The target is a type II toxin-antitoxin system MqsA family antitoxin from Chloroflexota, or possibly one domain of it.

Target sequence: MTGKLGKGSRCPLCGGRLEWGTATIPFVLPDTVVLVKEVPAEVCQSCHEPYLTGQAVDHITDLLNRLRGLRAEVLIFSYAQFASTAQPIVAAESP

Starting nanobody binder, numbered sequentially along the chain: DVQLQASGGGSVQAGGSLRLSCVASQNISDFIFMGWYRQVPGSQRERVALIIDKFISYAGSVEGRFTISRDNAKNSIYLQMNNLKPEDSAVYYCRANSYGDYWGQGTQVTVSS

In silico complex, binder last:
């Protein structure tokens, strides 16, 4: 993205103002906690709820799917660390 | 071991609607992510809609027309498809992940112009 996204979207939970920024999001898996830092998101300035872009959701899904079966207690990633090098895994996977 | 059963496909004219269902053999509240993918013969399987935790993503080509949802009480995920177009014709597969990566057998959607 080459410019700032506009302000003015409203939070669907509380009606507060959304602003573009980043969020740190924990994913609690059966064996592992995965913390993803600096995820691009619209963040509500009133209730602090993050709203991720579809691209961010896709990249995180690919990461978590690659972590399937890993037996680490805690993993920490910066979003840019995996998002800039990832190809969507979906097309290469088969049942 | 999780089994996913996809259903709800069929033939419809352009502008029509269909609702796909995917029933899991185990409690879906344990799934890390769930989603719908589609494939046209000779092409790669593409993402349509995903749920990961409380976050939802749609492919740009279906945003505003398709809605993914889940019903934990019925161990099911759904894809409501509105304003269908011929380019939406494909085999639709549900996918879920818990301790493993699971795919349904697919359900055919055909949209005629």
């Amino acid at each position: 993205m080459t410019g700032k996204l506009g302000k003015g979207s409203r939070c669907p939970l509380c009606g507060g103002r959304l602003e573009w920024g980043t969020a740190t999001i924990p994913f609690v898996l059966p064996d592992t906690v995965v913390l993803v830092k600096e995820v691009p998101a619209e963040v509500c300035q009133s209730c602090h709820e993050p709203y991720l872009t579809g691209q961010a959701v896709d990249h995180i899904t690919d990461l978590l799917n690659r972590l399937r079966g890993l037996r680490a207690e805690v993993l920490i990633f910066s979003y840019a660390q995996f998002a800039s090098t990832a190809q969507p895994i979906v097309a290469a996977e088969s049942p | 071991d999780v089994q996913l059963q996809a259903s709800g496909g069929g033939s419809v004219q352009a502008g029509g609607s269909l609702r796909l269902s995917c029933v899991a053999s185990q409690n879906i509240s344990d799934f890390i992510f769930m989603g719908w993918y589609r494939q046209v013969p000779g092409s790669q399987r593409e993402r349509v809609a995903l749920i990961i935790d409380k976050f939802i993503s749609y492919a740009g080509s279906v945003e505003g027309r398709f809605t993914i949802s889940r019903d934990n009480a019925k161990n099911s995920i759904y894809l409501q498809m509105n304003n269908l177009k011929p380019e939406d014709s494909a085999v639709y597969y549900c996918r879920a992940n818990s301790y493993g990566d699971y795919w349904g057998q697919g359900t055919q959607v055909t949209v005629s112009s």

All structures and outcomes described here are computed from a model, so they are plausible but have not been checked by experiment.

## Step 1: Positions 52 and 101

Together, the binder mutations p.Ile52Val and p.Asp101Gly are predicted to diminish binding relative to the starting design. Ile52, in CDR2, rests against target Phe27, Ile60, Thr61 and Leu64. Asp101, in CDR3, lies against target Arg68 and near the like-charged Glu93. Both replacements are smaller, which may leave gaps, but the variant cannot be placed reliably and neither mutation can be singled out. The starting design stays.

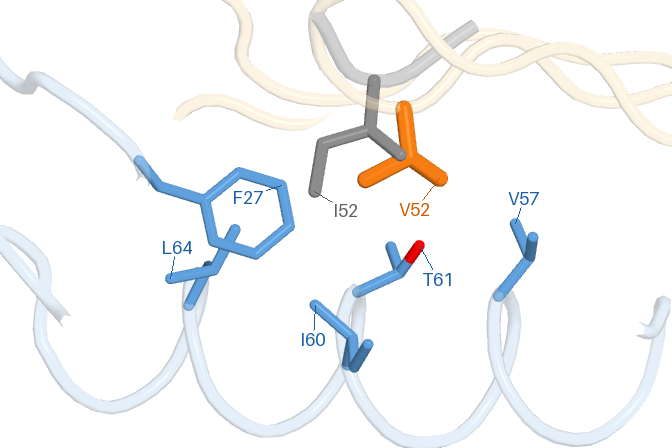
Close-up of p.Ile52Val near target Phe27, Ile60, Thr61 and Leu64, with the old side chain gray, the new one orange and target residues blue. Throughout, dashed lines are the polar contacts of just the one model drawn; the description keeps to bonds found in a majority of the models.

## Step 2: Position 55

Predicted affinity decreases with p.Phe55Met in CDR2. The binder's phenylalanine covers a nonpolar patch formed by target Ile25, Phe27, Pro50 and Leu52. With methionine, the model finds no convincing arrangement of the complex. A flexible chain probably covers this patch less well than a flat, rigid ring, and Phe55 is retained.

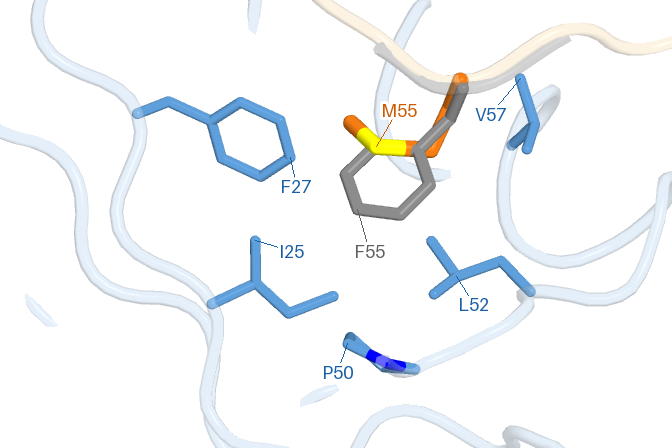
The p.Phe55Met variant laid onto the earlier design's pose, with target Ile25, Phe27, Pro50 and Leu52.

## Step 3: Position 52

The mutation p.Ile52Leu is predicted to boost binding greatly. Leucine keeps the contacts with target Phe27, Ile60 and Thr61, and reaches Val57 in place of Leu64. The two side chains are isomers, but leucine branches one carbon farther from the backbone. That shape seems to fit better into the largely hydrophobic site between the target's strand and helix. This variant becomes the best design so far.

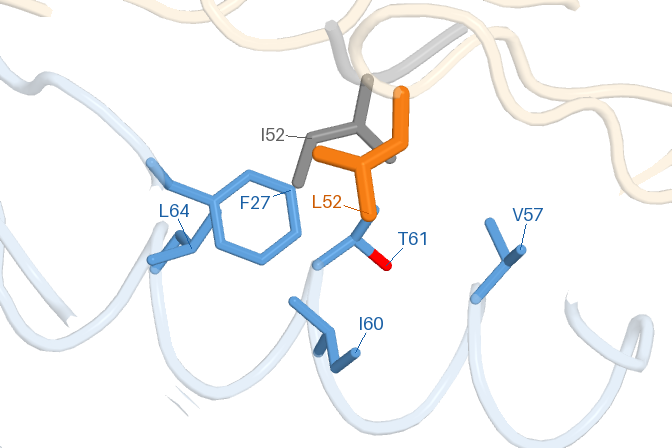
Close-up of p.Ile52Leu among target Phe27, Val57, Ile60, Thr61 and Leu64.

## Step 4: Position 97

In CDR3, p.Asn97Ser is predicted to be harmful compared with the best design so far. The binder's asparagine forms a hydrogen bond with Asn65 on the target helix, whereas serine bonds to Arg68 in the loop beyond. The exchange of partners does not by itself explain the loss, although the smaller serine may fill the space less well. Asn97 stays.

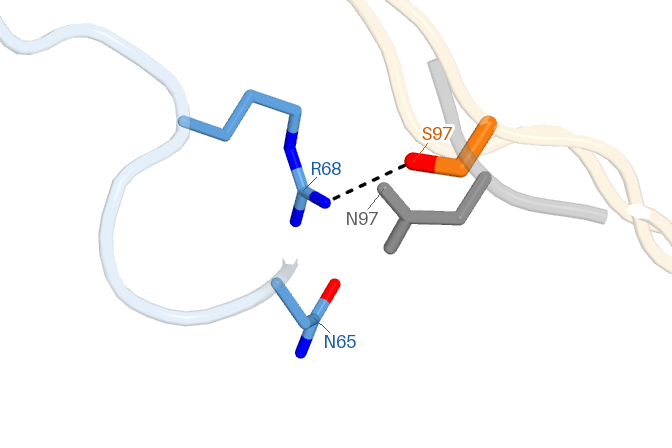
Close-up of p.Asn97Ser beside target Asn65 and Arg68.

## Step 5: Position 101

With p.Asp101Thr, predicted affinity decreases. In the best design so far, Asp101 only grazes target Asn65 and Arg68, while threonine makes a hydrogen bond to Arg68. The new bond comes at the price of a negative charge, whose attraction to the arginine may be worth more even without close contact. The aspartate is kept.

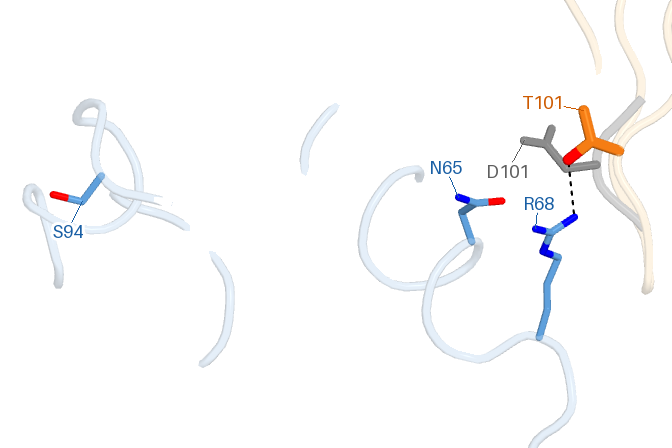
Close-up of p.Asp101Thr with target Asn65, Arg68 and Ser94.

## Step 6: Positions 33 and 98

Combining p.Phe33Tyr in CDR1 with p.Ser98Ile in CDR3 is predicted to diminish binding. The binder's Phe33 lies against target Thr61 and Asn65, and tyrosine keeps only the Thr61 contact. Ser98 skims target Pro30 and Arg68, while isoleucine settles against Pro30. Either the added hydroxyl or the bulkier CDR3 side chain could be responsible, and neither is carried forward.

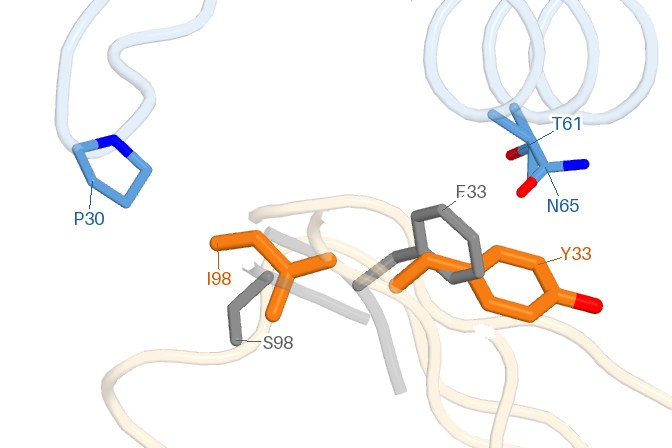
Close-up of p.Phe33Tyr and p.Ser98Ile with target Pro30, Thr61 and Asn65.

## Step 7: Position 55

A large decrease in predicted affinity follows p.Phe55Leu. The binder's ring now sits on target Ile25, Pro50 and Leu52, and replacing it leaves the model without a dependable complex. Leucine, like methionine, is hydrophobic, so this patch appears to need the breadth of an aromatic ring as well. Phe55 remains.

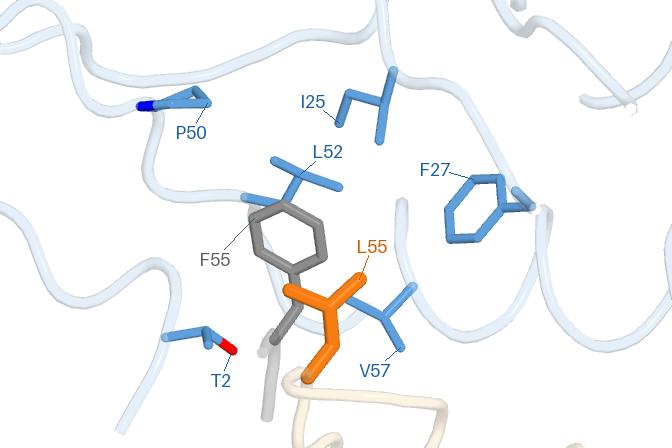
Close-up of p.Phe55Leu near target Ile25, Phe27, Pro50 and Leu52.

## Step 8: Positions 53 and 57

The CDR2 pair p.Asp53Gly and p.Ser57Val is predicted to boost binding. The binder's Asp53 only brushes target Phe27, and glycine makes no lasting contact. Binder Ser57 touches target Gly54 and Val57 and forms hydrogen bonds with Asp58 and the Gly54 backbone. Valine gives up both bonds but still nestles against those same glycine and valine residues.

Elsewhere, the binder's framework residue Arg47 gains contact with target Gly54, and Asp101 with target Asn65, while binder Leu50 loses its contact with Thr61. Valine may suit the nonpolar start of the helix, or glycine may relax the loop and remove a charge near Phe27. Their contributions cannot be separated, and both enter the new best design so far.

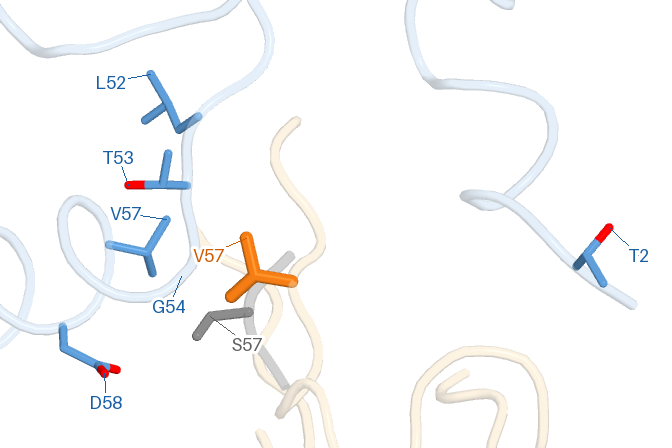
Close-up of p.Ser57Val with target Leu52, Thr53, Gly54, Val57 and Asp58.

## Step 9: Position 52

The mutation p.Leu52Asn is predicted to be very harmful. The binder's leucine sits among target Phe27, Val57, Ile60 and Thr61, and the asparagine variant has no well-defined placement. Asparagine is similar in shape, but its amide would probably shed water here without finding enough hydrogen-bond partners. Leu52 stays.

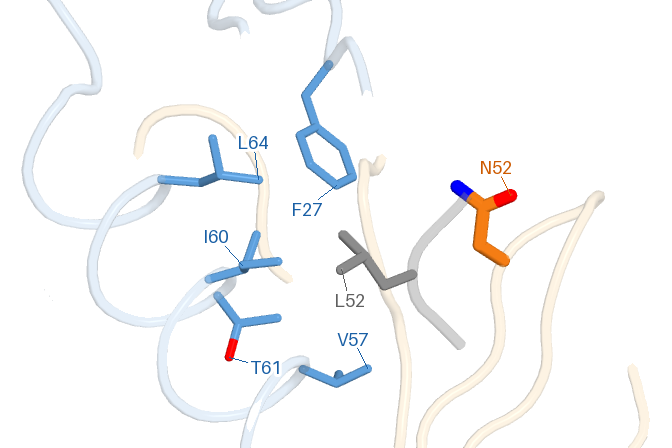
The p.Leu52Asn variant laid onto the earlier design's pose, with target Phe27, Val57, Ile60 and Thr61.

## Step 10: Position 54

Predicted affinity decreases when CDR2 carries p.Lys54Trp. The binder's lysine forms a salt bridge with Glu49 on a target strand, whereas tryptophan finds no stable partner. Binder Leu50 regains contact with target Thr61, but this apparently does not make up for the lost charge pair. Lys54 is kept.

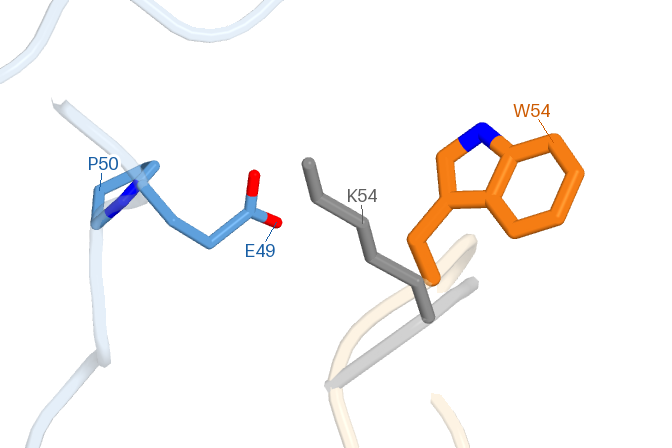
Close-up of p.Lys54Trp beside target Glu49 and Pro50.

## Step 11: Position 33

On its own, p.Phe33Leu is predicted to diminish binding sharply. Leucine still touches target Thr61, as phenylalanine does, but the binder moves. Its Ile32, Leu50 and Val57 gain contacts with target Leu64, Val57 and Leu52, respectively. Meanwhile, its Leu52, Val57 and Asp101 lose contacts with target Thr61, Gly54 and Asn65. The ring may therefore help to set the position of the whole binder against the helix, and it is retained.

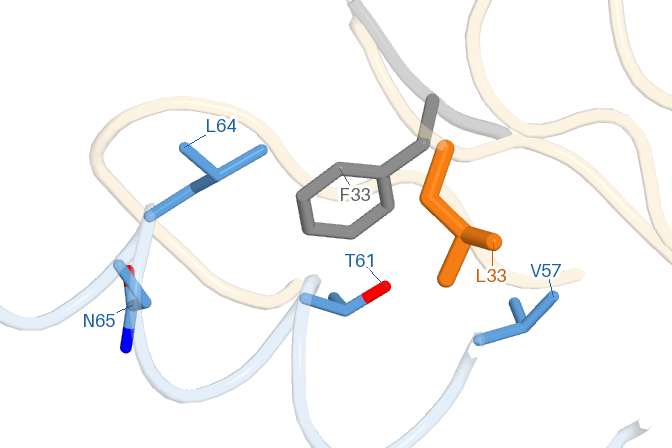
Close-up of p.Phe33Leu with target Val57, Thr61, Leu64 and Asn65.

## Step 12: Positions 33 and 99

Making p.Phe33Asp and p.Tyr99Phe together greatly decreases predicted affinity. Aspartate keeps only a faint contact with target Thr61. In CDR3, Tyr99 rests on target Pro30 and has a backbone hydrogen bond with Arg68, whereas phenylalanine lies against target Leu29, Leu67 and Arg68.

The binder again moves. Its Ile32 reaches target Leu64, but its Arg47 leaves Gly54, and its Asn97 and Asp101 both lose hold of Asn65. Removing the ring at position 33 is a plausible cause given step 11, although position 99 may contribute. Both mutations are dropped.

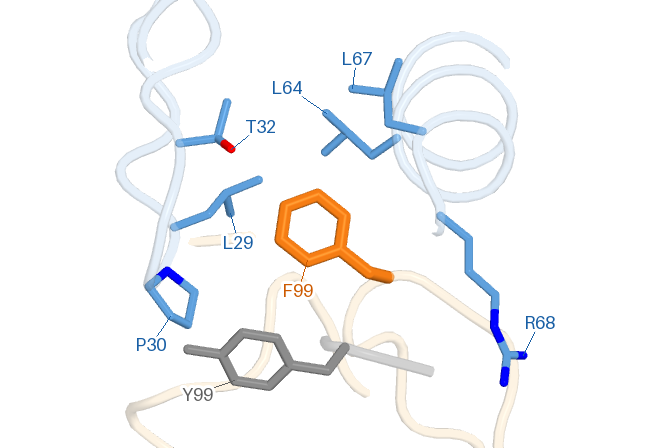
Close-up of p.Tyr99Phe, with the old binder laid onto the new pose, near target Leu29, Pro30, Leu67 and Arg68.

## Step 13: Positions 32 and 50

The pair p.Ile32Glu and p.Leu50Glu is predicted to be strongly harmful. The binder's Ile32, in CDR1, leans on target Leu29, and its Leu50, in CDR2, lightly touches target Val57 and Thr61. With both glutamates, no reliable complex emerges. Charges beside these mostly nonpolar surfaces are probably costly, though the share of each is unknown. Neither is adopted.

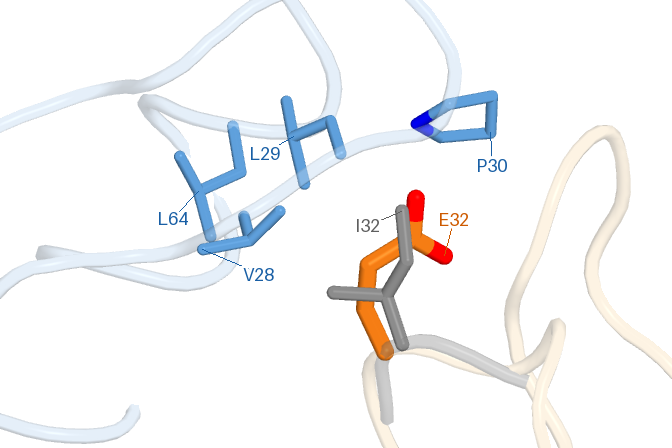
Close-up of p.Ile32Glu near target Val28, Leu29, Pro30 and Leu64.

## Step 14: Position 52

With p.Leu52Phe, predicted affinity decreases steeply, and the model cannot settle on a placement for the binder. Phenylalanine is hydrophobic, but its ring is probably too bulky for the space that leucine occupies among target Phe27, Val57, Ile60 and Thr61. The best design so far keeps leucine.

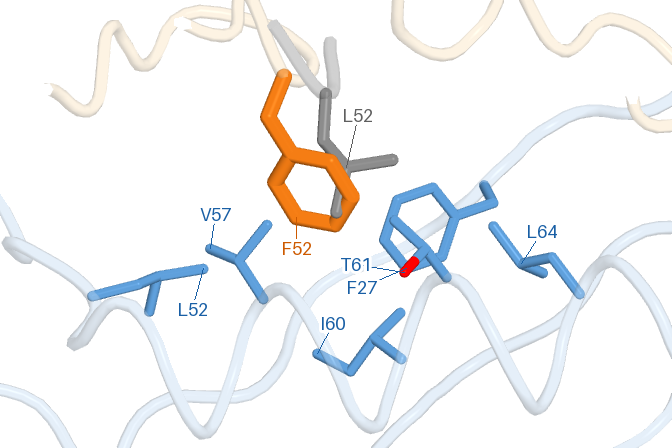
Close-up of p.Leu52Phe among target Phe27, Val57, Ile60 and Thr61.

## Step 15: Positions 32 and 52

Jointly, p.Ile32Val and p.Leu52Pro are predicted to diminish binding severely, and the bound arrangement becomes uncertain. Valine shortens the side chain that meets target Leu29. Proline lacks leucine's reach toward target Phe27 and the helix, and may also distort the CDR2 backbone. The sensitivity of position 52 makes proline the likelier cause, but this is not tested separately. Both are discarded.

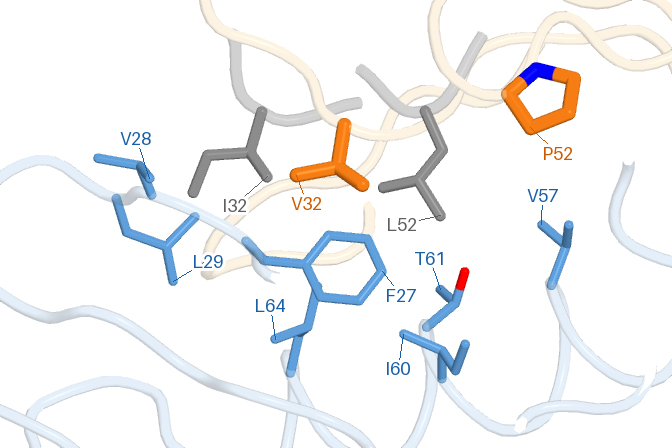
Close-up of p.Leu52Pro and p.Ile32Val with target Phe27, Leu29, Val57, Ile60 and Thr61.

## Step 16: Position 95

At the base of CDR3, p.Arg95Phe is predicted to be very harmful and yields no trustworthy complex. The binder's arginine forms a hydrogen bond with target Asn65 in the starting design but now makes only a marginal contact, too little to explain such a loss. It may instead support the binder's own loop structure. Arg95 stays.

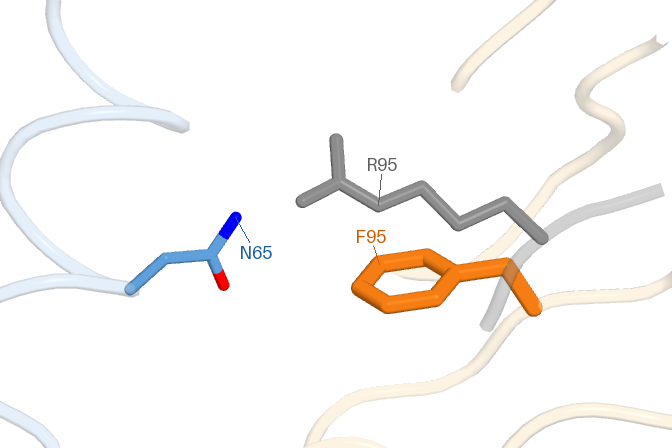
Close-up of p.Arg95Phe near target Asn65.

## Step 17: Position 97

The mutation p.Asn97Val is predicted to be harmless, with no clear gain. Valine loses the hydrogen bond to target Asn65 and rests against Arg68, while binder Ile32 and Phe33 pick up contacts with target Leu64 and Asn65, respectively. The bond thus seems replaceable by nonpolar contact, which the serine of step 4 is less able to offer. The best design so far retains Asn97.

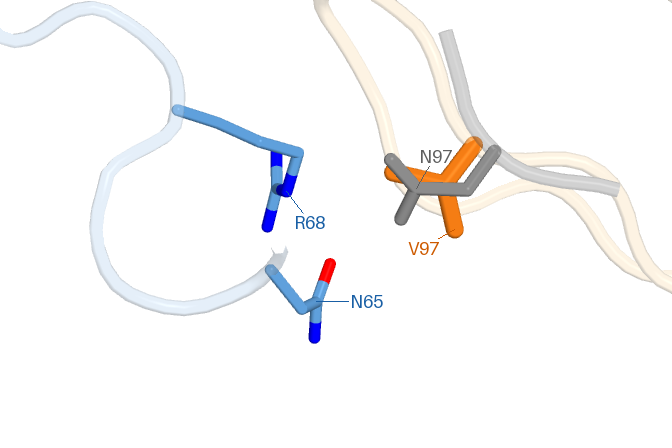
Close-up of p.Asn97Val beside target Asn65 and Arg68.

## Step 18: Position 99

Predicted affinity is essentially unchanged by p.Tyr99His. Like tyrosine, the binder's histidine lies against target Pro30 and keeps the backbone hydrogen bond with Arg68. A smaller flat ring appears sufficient to cover the proline. With no advantage to the change, Tyr99 is kept.

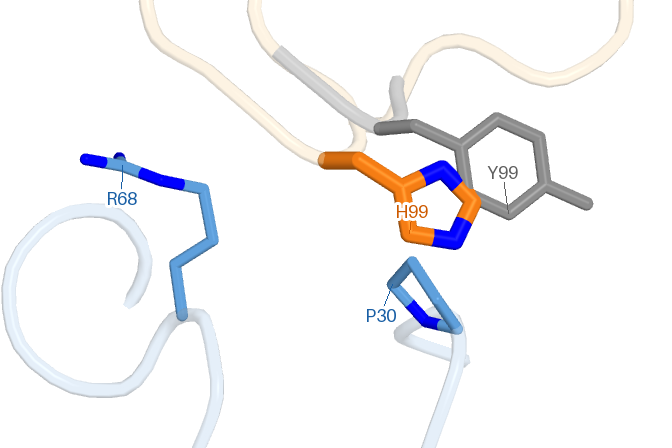
Close-up of p.Tyr99His with target Pro30 and Arg68.

## Step 19: Positions 52 and 95

Pairing p.Leu52Phe with p.Arg95His is predicted to diminish binding greatly. The mutations replace the binder's leucine between target Phe27 and the helix, and its arginine at the edge of target Asn65, leaving no credible placement. Phenylalanine alone causes a large predicted loss in step 14, so the effect of histidine remains unknown. Neither is carried forward.

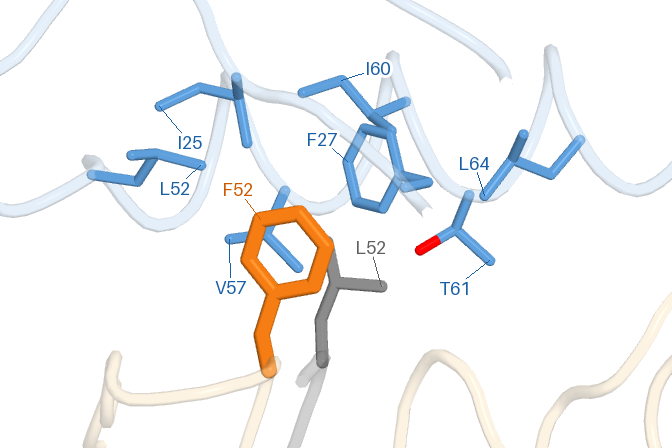
Close-up of p.Leu52Phe with target Ile25, Phe27, Val57, Ile60 and Thr61.

## The resulting design

The best design overall comes from step 8 and carries p.Ile52Leu, p.Asp53Gly and p.Ser57Val. Its predicted affinity is far higher than that of the starting design, and its modelled interface is moderately confident.

Final sequence: DVQLQASGGGSVQAGGSLRLSCVASQNISDFIFMGWYRQVPGSQRERVALILGKFIVYAGSVEGRFTISRDNAKNSIYLQMNNLKPEDSAVYYCRANSYGDYWGQGTQVTVSS

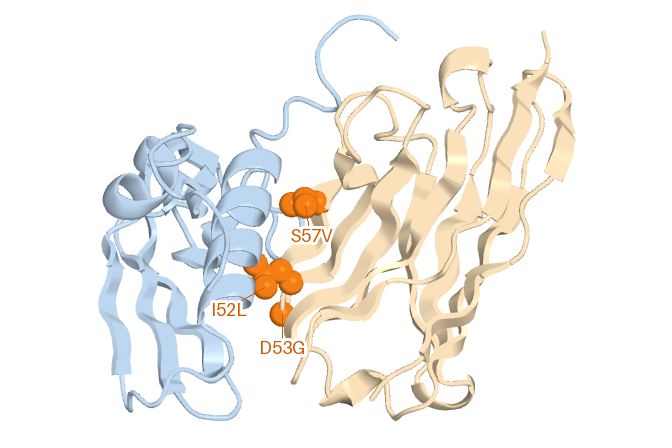
The whole final complex, with the target pale blue, the binder pale orange and side chains that differ from the start as orange spheres.

## What the target wants from a binder

The predictions favor a closely fitted hydrophobic core. Leucine is the best residue tried at binder position 52, where it meets target Phe27, Val57, Ile60 and Thr61. Phenylalanine is preferred both at position 55, over target Ile25, Pro50 and Leu52, and at position 33, against target Thr61. Binder Gly53 and Val57 are favored as a pair, and Ile32 supplies a nonpolar contact with target Leu29.

Around this core, the predictions favor complementary charges: binder Lys54 opposite target Glu49, and Asp101 near Arg68. Binder Arg47 also pairs with target Asp58, although its importance is untested. Arg95 is worth preserving despite its slight contact. There is more freedom at position 97, which accepts asparagine or valine but fares worse with serine, and at position 99, which accepts tyrosine or histidine.

The changes to avoid, according to the model, are polar or oversized side chains at position 52, loss of the ring at 33 or 55, glutamates at 32 and 50 together, and removal of the charge at 54, 95 or 101.